# Designing a minibinder against an Acidobacteriota glutaredoxin domain-containing protein

The surface covered by this binder consists of a short helical stretch and the loops around it, with a mix of nonpolar, polar and charged side chains. It belongs to a glutaredoxin domain-containing protein from Acidobacteriota. The binder is an 88-residue minibinder that faces this surface with its β-strands.

Target sequence: MSADEREPTTRRSDATERVPVTLYVVPGCPLCAQARAWLKQHRVSYVERDVANDFGALRTMYRLTRQPLVPVFERAGRALVRPSAQELTEFLL

Starting binder sequence: GYKSLEDVLRKRIEELKKYKDIEYALVVPFISRKTKEIKKVKFLAVTKNGEEYGYTAEVDIHEENPEKILEKYKKEYKNFKFFLFETQ

Modelled complex:
């Protein structure tokens, strides 16, 4: 997590685990919208990184996953690419 | 401007190849599957010393089969990684 490039004014707060979740997205991506909806429904605090407009996010996502896919959910240096709801529950809840 | 995905790839990759120490590069077109339009192609070159060069080609092209084009270039430029991201 380099210097913060994300948007200010997020609802990210101290979650029970205290390590923030990062969601890597591309604008207009339908699967990314579904990922946001899941996080909001389960009240998981998160920050977004837009890989289309942030070379640092693109680089970091590539190092984490080596895959050309979004959405990616990352916490504490571990990442899931396009996870199922079961995988998300195990990873984040 | 650029008339096709192949046109932008050809021109920009040839410019990147002028740098002798590139270890790998990421080439990322962003496409709407609904409209088949590409408005942006990002290029990120990483040198053997870890230096990074980013460039975004702002484009307005229609591409029916971007995967076929990318597979052609993947075979020709083995240290280039081609990622197709969907925006819609």

Every structure and every effect on binding described here comes from computation, not measurement. Each design mutates the running best and is compared with it, beginning with the starting binder.

## p.Lys42Leu

What happens when leucine replaces the binder's Lys42, on strand 2? The design is predicted to bind better. Lysine packs against target Ala52 and Phe55 and hydrogen-bonds to the Ala52 backbone. Leucine gives up the bond but keeps both packing partners, which suggests that a nonpolar side chain suits this spot better than a charged one. This design becomes the running best.

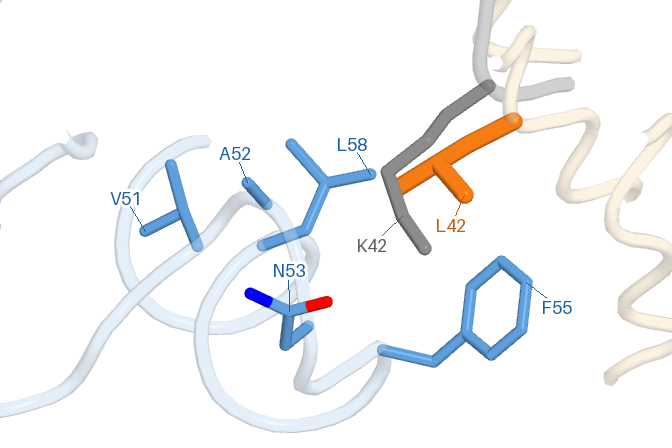
The p.Lys42Leu site near target Ala52, Phe55 and Leu58, with the old side chain in gray, the new one in orange and target residues in blue. Throughout, dashed lines are the polar contacts of just the one model drawn; some don't hold up in repeat predictions, and the text doesn't count them.

## p.Glu52Lys

How does lysine fare in place of the binder's Glu52, on strand 3? Predicted affinity falls sharply. Glutamate rests against target Arg59 and forms a salt bridge with it, whereas the lysine variant cannot be placed on the target with confidence. Swapping an attraction for two neighboring positive charges is the likely cause, and Glu52 stays.

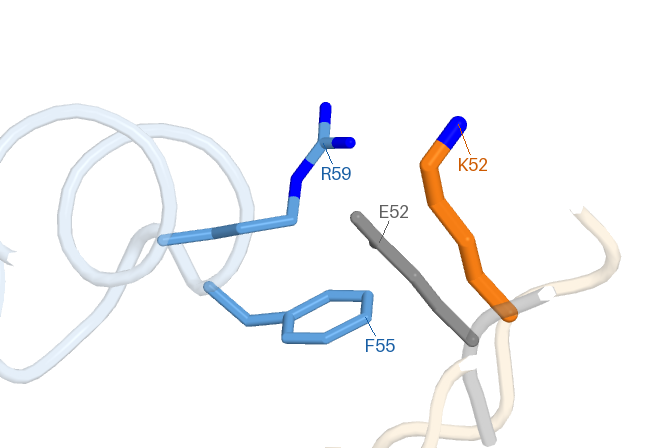
Close-up of p.Glu52Lys with target Phe55 and Arg59.

## p.Tyr55Phe and p.Phe83Glu

What follows from changing binder Tyr55 to phenylalanine and Phe83 to glutamate together? The predicted effect is negative. Tyr55, on strand 3, only grazes the target's Phe55, while Phe83, on strand 4, lies against target Tyr62 and Pro68. The variant has no reliable modelled pose. A carboxylate would be a poor partner for those two rings, but the mutations cannot be judged separately, and neither is kept.

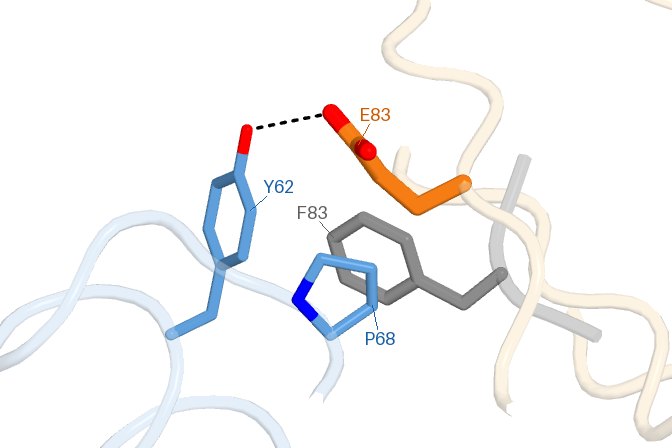
The p.Phe83Glu site beside target Tyr62 and Pro68.

## p.Phe30Arg

Can arginine stand in for the binder's Phe30, on strand 1? This design underperforms in silico. The phenyl ring covers target Val26 and Ala52, and with arginine the binding arrangement becomes uncertain. These small nonpolar residues probably offer little to a long, charged side chain. Phe30 remains.

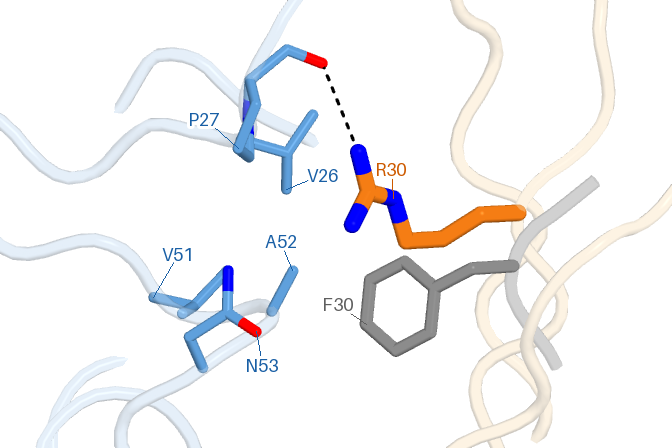
Close-up of p.Phe30Arg among target Val26, Pro27, Val51, Ala52 and Asn53.

## p.Glu52Arg

What does arginine do at binder position 52? It is expected to reduce affinity greatly. The glutamate's salt bridge to target Arg59 is no longer possible, and no dependable pose emerges. Lysine and arginine give the same result, supporting the inference that a positive charge is unwelcome opposite Arg59. The running best keeps its glutamate.

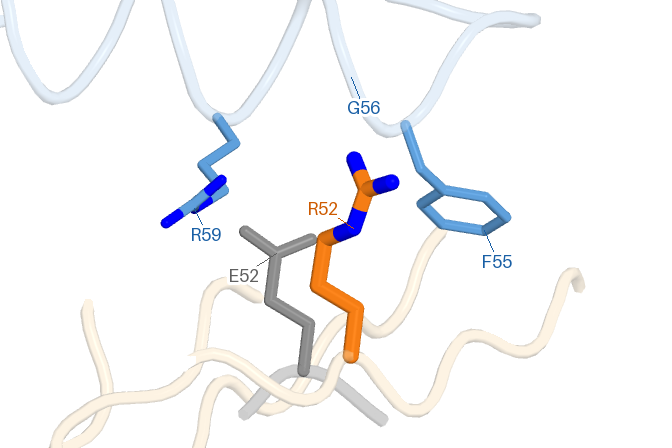
The p.Glu52Arg site with target Phe55, Gly56 and Arg59.

## p.Phe30Trp

How does tryptophan compare with the binder's Phe30? The design is predicted to bind worse, and the mutation is dropped. Phenylalanine's contacts with target Val26 and Ala52 give way to an uncertain pose, so aromatic character alone does not seem sufficient. Arginine and tryptophan both reach farther and carry polar nitrogen, suggesting that the site favors a more compact, wholly nonpolar group.

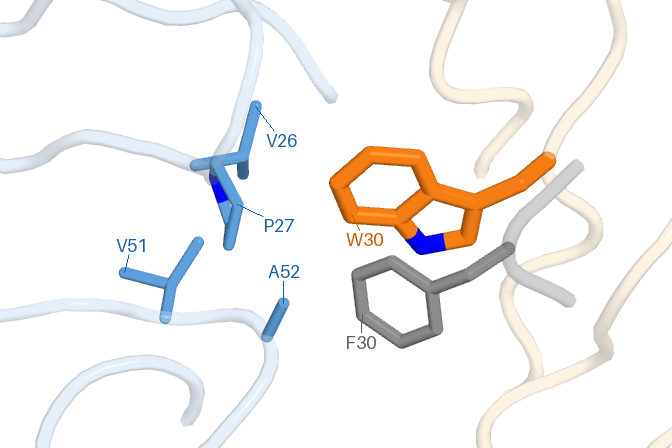
Close-up of p.Phe30Trp with target Val26, Pro27, Val51 and Ala52.

## p.Lys40Leu and p.Tyr55Thr

What if binder Lys40 becomes leucine and Tyr55 becomes threonine? Predicted affinity falls. In the running best, Lys40 on strand 2 hydrogen-bonds to target Asn53 and the Ala52 backbone. Leucine can make neither bond and merely brushes Ala52. Threonine, like tyrosine, hardly reaches target Phe55, and binder Leu44 loses its packing against target Arg59. The missing hydrogen bonds are a plausible cause, though the pairing leaves this unproven. Both mutations are set aside.

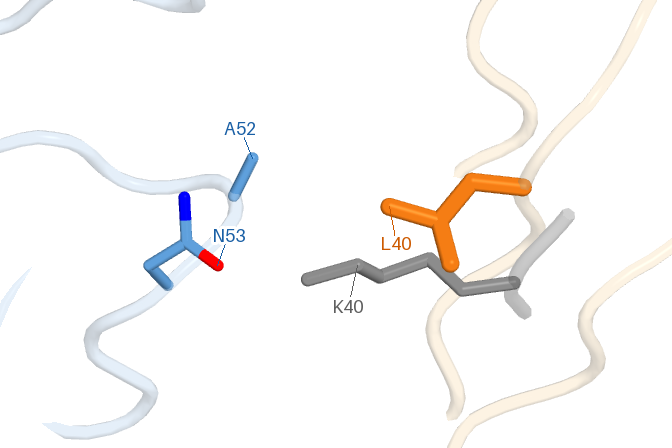
The p.Lys40Leu site next to target Ala52 and Asn53.

## p.Phe85Trp

What is the effect of tryptophan at the binder's Phe85, on strand 5? The variant underperforms the running best in silico. Phenylalanine sits against target Val26, Val51 and Pro68. Tryptophan keeps these partners, adds Leu58 and Met61, and hydrogen-bonds to the Pro68 backbone, but binder Val28 loses contact with target Leu58. The larger ring may disturb neighboring packing, so extra contacts need not mean a better fit. Phe85 is retained.

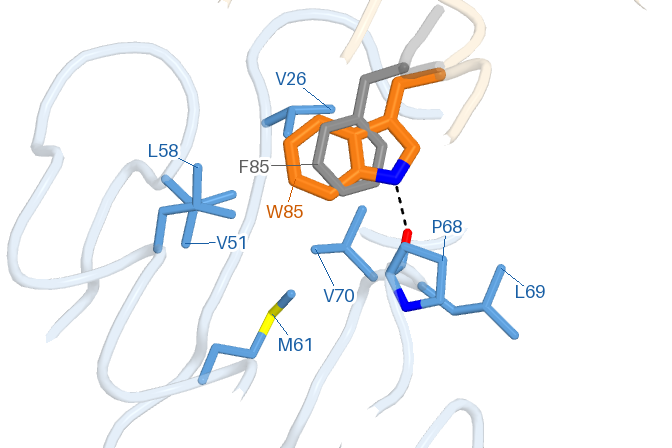
Close-up of p.Phe85Trp with target Val26, Val51, Leu58, Met61, Pro68, Leu69 and Val70.

## p.Tyr24Thr

How does the binder respond to threonine in place of Tyr24, on strand 1? The predicted effect is strongly negative. Tyrosine packs against target Tyr62, while the threonine variant has no trustworthy pose. A short, branched side chain probably cannot replace the broad surface of an aromatic ring here. Tyr24 stays.

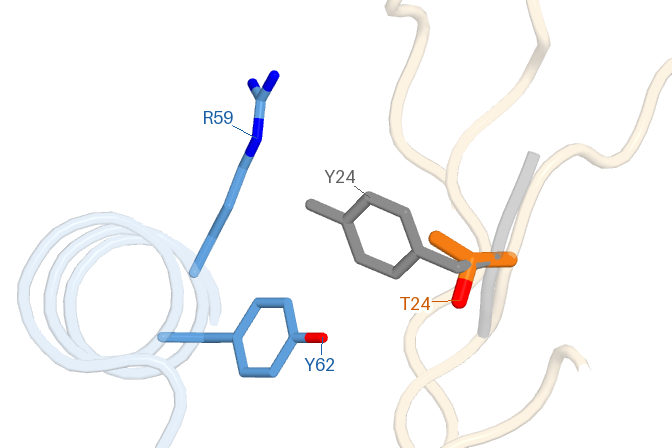
The p.Tyr24Thr variant laid onto the earlier design's pose, with target Arg59 and Tyr62.

## p.Leu42Gln and p.Glu86Ile

What comes of pairing glutamine at binder position 42 with isoleucine at 86? The pair is expected to reduce affinity. Glutamine keeps leucine's contacts with target Ala52 and Phe55 and restores the hydrogen bond to the Ala52 backbone. On strand 5, Glu86 and its replacement both only skim target Val26 and Pro27. The result fits a nonpolar preference at 42, although Ile86 may also contribute. Neither is carried forward.

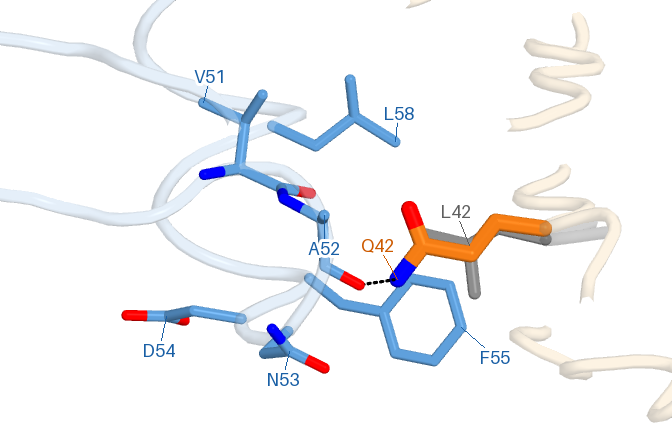
Close-up of p.Leu42Gln with target residues Val51 through Phe55, and Leu58.

## p.Tyr55Gly and p.Glu86Lys

How do glycine at binder position 55 and lysine at 86 perform together? This design is predicted to bind worse and is not kept. Position 55 stays in marginal contact with target Phe55, while Lys86 loses glutamate's faint touch on target Val26 and Pro27. Binder Lys40 also loses its bond to the target's Ala52 backbone. Glycine may loosen the strand, but the direct contacts explain little.

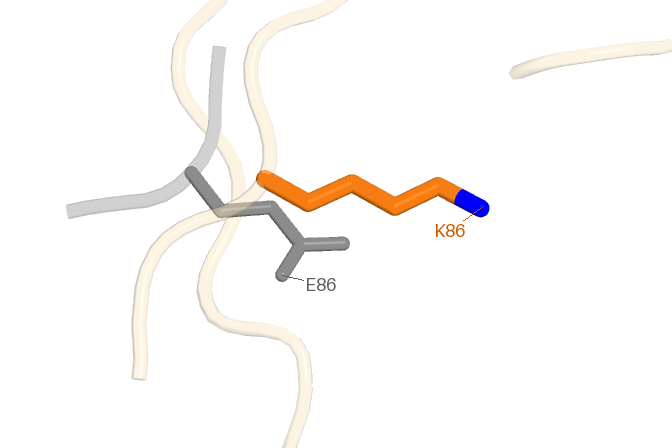
The p.Glu86Lys site, with no target residue close enough to be drawn.

## p.Leu44Tyr and p.Phe83Leu

What happens when binder Leu44 becomes tyrosine and Phe83 becomes leucine? Predicted affinity falls steeply. Leu44, on strand 2, packs against target Phe55 and Arg59, and Phe83 against target Tyr62 and Pro68. With both changed, the pose is uncertain. Crowding at 44, a loss of aromatic surface at 83, or both could be responsible. The running best is unchanged.

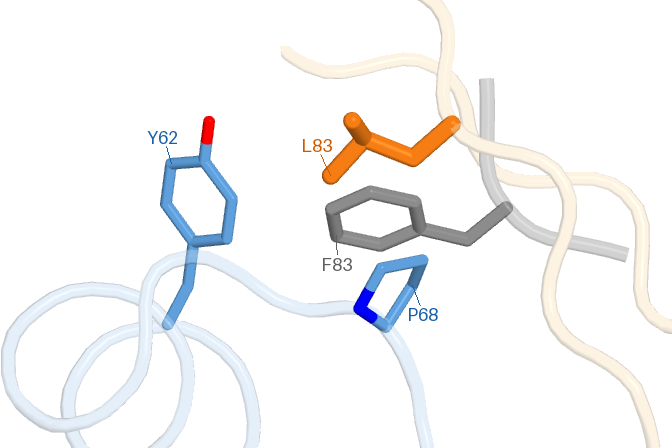
Close-up of p.Phe83Leu with target Tyr62 and Pro68.

## p.Phe83Trp

What does tryptophan do in place of the binder's Phe83? It outperforms the running best in silico by a wide margin. Phenylalanine reaches target Tyr62 and Pro68, whereas tryptophan also reaches Leu58, Met61, Arg66 and Gln67. Elsewhere, binder Tyr24 gains a hydrogen bond to target Arg59, and binder Leu42 meets target Leu58. The broad indole ring appears to fill available space between the helix and the following loop. This design is the new running best.

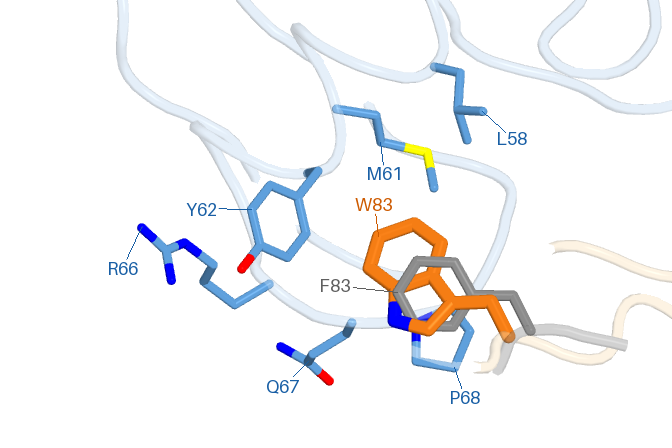
The p.Phe83Trp site among target Leu58, Met61, Tyr62, Arg66, Gln67 and Pro68.

## p.Tyr24Asp

How does aspartate fare at binder position 24? The predicted effect is negative, so tyrosine remains. Tyr24 packs against target Tyr62 and hydrogen-bonds to Arg59. Aspartate loses that bond, but still touches Tyr62, hydrogen-bonds to it and forms a salt bridge with target Arg66. However, binder Lys81 now lies close to the like-charged Arg66, binder Phe30 leaves target Val26, and binder Leu44 leaves target Phe55. As with threonine, removing the ring may compromise how the binder sits.

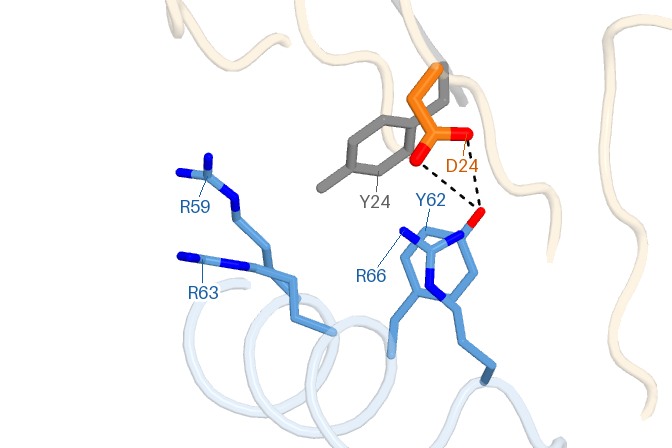
Close-up of p.Tyr24Asp with target Arg59, Tyr62, Arg63 and Arg66.

## p.Gly54Arg

What results from arginine at the binder's Gly54, on strand 3? Predicted affinity rises. Glycine scarcely contacts target Phe55, while arginine packs against it. The long side chain probably supplies a surface for the ring to lie on, and replacing glycine may also steady the strand. Arg54 joins the running best.

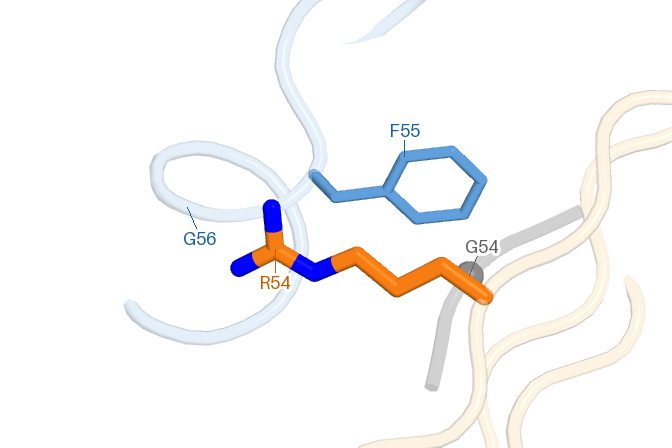
The p.Gly54Arg site beside target Phe55 and Gly56.

## p.Lys81Ile and p.Thr87Ile

What if binder Lys81 and Thr87 both become isoleucine? The pair is expected to enhance affinity. On strand 4, Ile81 packs against target Tyr62 as lysine does, but without a positive charge. On strand 5, Thr87 only brushes target Pro27 and Gly28, whereas Ile87 packs against Val26 and Pro27. Nonpolar side chains plausibly suit both sites, though neither mutation can take the credit alone. Both are carried forward.

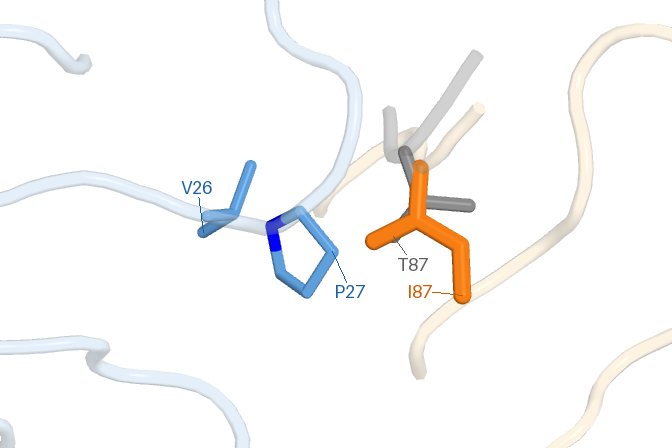
Close-up of p.Thr87Ile with target Val26 and Pro27.

## p.Ile38Val

What does valine do in place of the binder's Ile38, on strand 2? Predicted affinity is essentially unchanged. Neither side chain makes lasting contact with the target, which probably explains the indifference. Binder Phe85 loses its contact with target Val51, at no evident cost. The running best keeps Ile38.

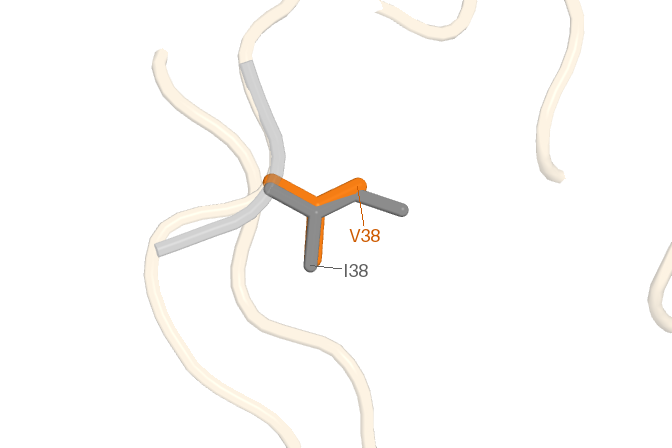
The p.Ile38Val site, where no target residue is near enough to be drawn.

## The best design

The best design carries p.Lys42Leu, p.Gly54Arg, p.Lys81Ile, p.Phe83Trp and p.Thr87Ile. It is predicted to bind far better than the starting binder, and its interface is modelled with confidence.

Final binder sequence: GYKSLEDVLRKRIEELKKYKDIEYALVVPFISRKTKEIKKVLFLAVTKNGEEYRYTAEVDIHEENPEKILEKYKKEYKNFIFWLFEIQ

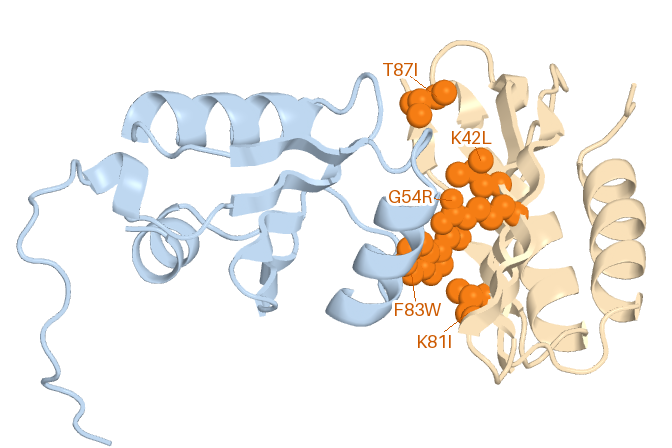
The whole final complex, with the target in pale blue, the binder in pale orange and side chains that differ from the start as orange spheres.

## What this target wants from a binder

The predictions favor a largely nonpolar face with aromatic rings sized to their sites. Binder position 83 favors tryptophan, spanning target Leu58, Met61, Tyr62 and the Arg66 to Pro68 loop. Phenylalanine is preferred over tryptophan at 85, against target Val26, Val51, Met61 and Pro68 to Val70, and at 30, beside target Ala52. Position 24 favors tyrosine against target Tyr62.

Around these rings, the models favor leucine at binder position 42 and arginine at 54, both against target Phe55. Isoleucines at 81 and 87 are favored as a pair. Binder Leu26, Val28, Leu44 and Val46 add further packing along the target helix.

Among polar contacts, the clearest predicted preference is for binder Glu52 opposite target Arg59. Binder Lys40, bonded to target Asn53 and the Ala52 backbone, also seems worth keeping, though it is only tested alongside another mutation.

The predictions argue against a positive charge at binder position 52, a small polar residue at 24, arginine at 30, and tryptophan at 30 or 85. They also discourage accepting a new hydrogen bond or salt bridge at the expense of the surrounding packing.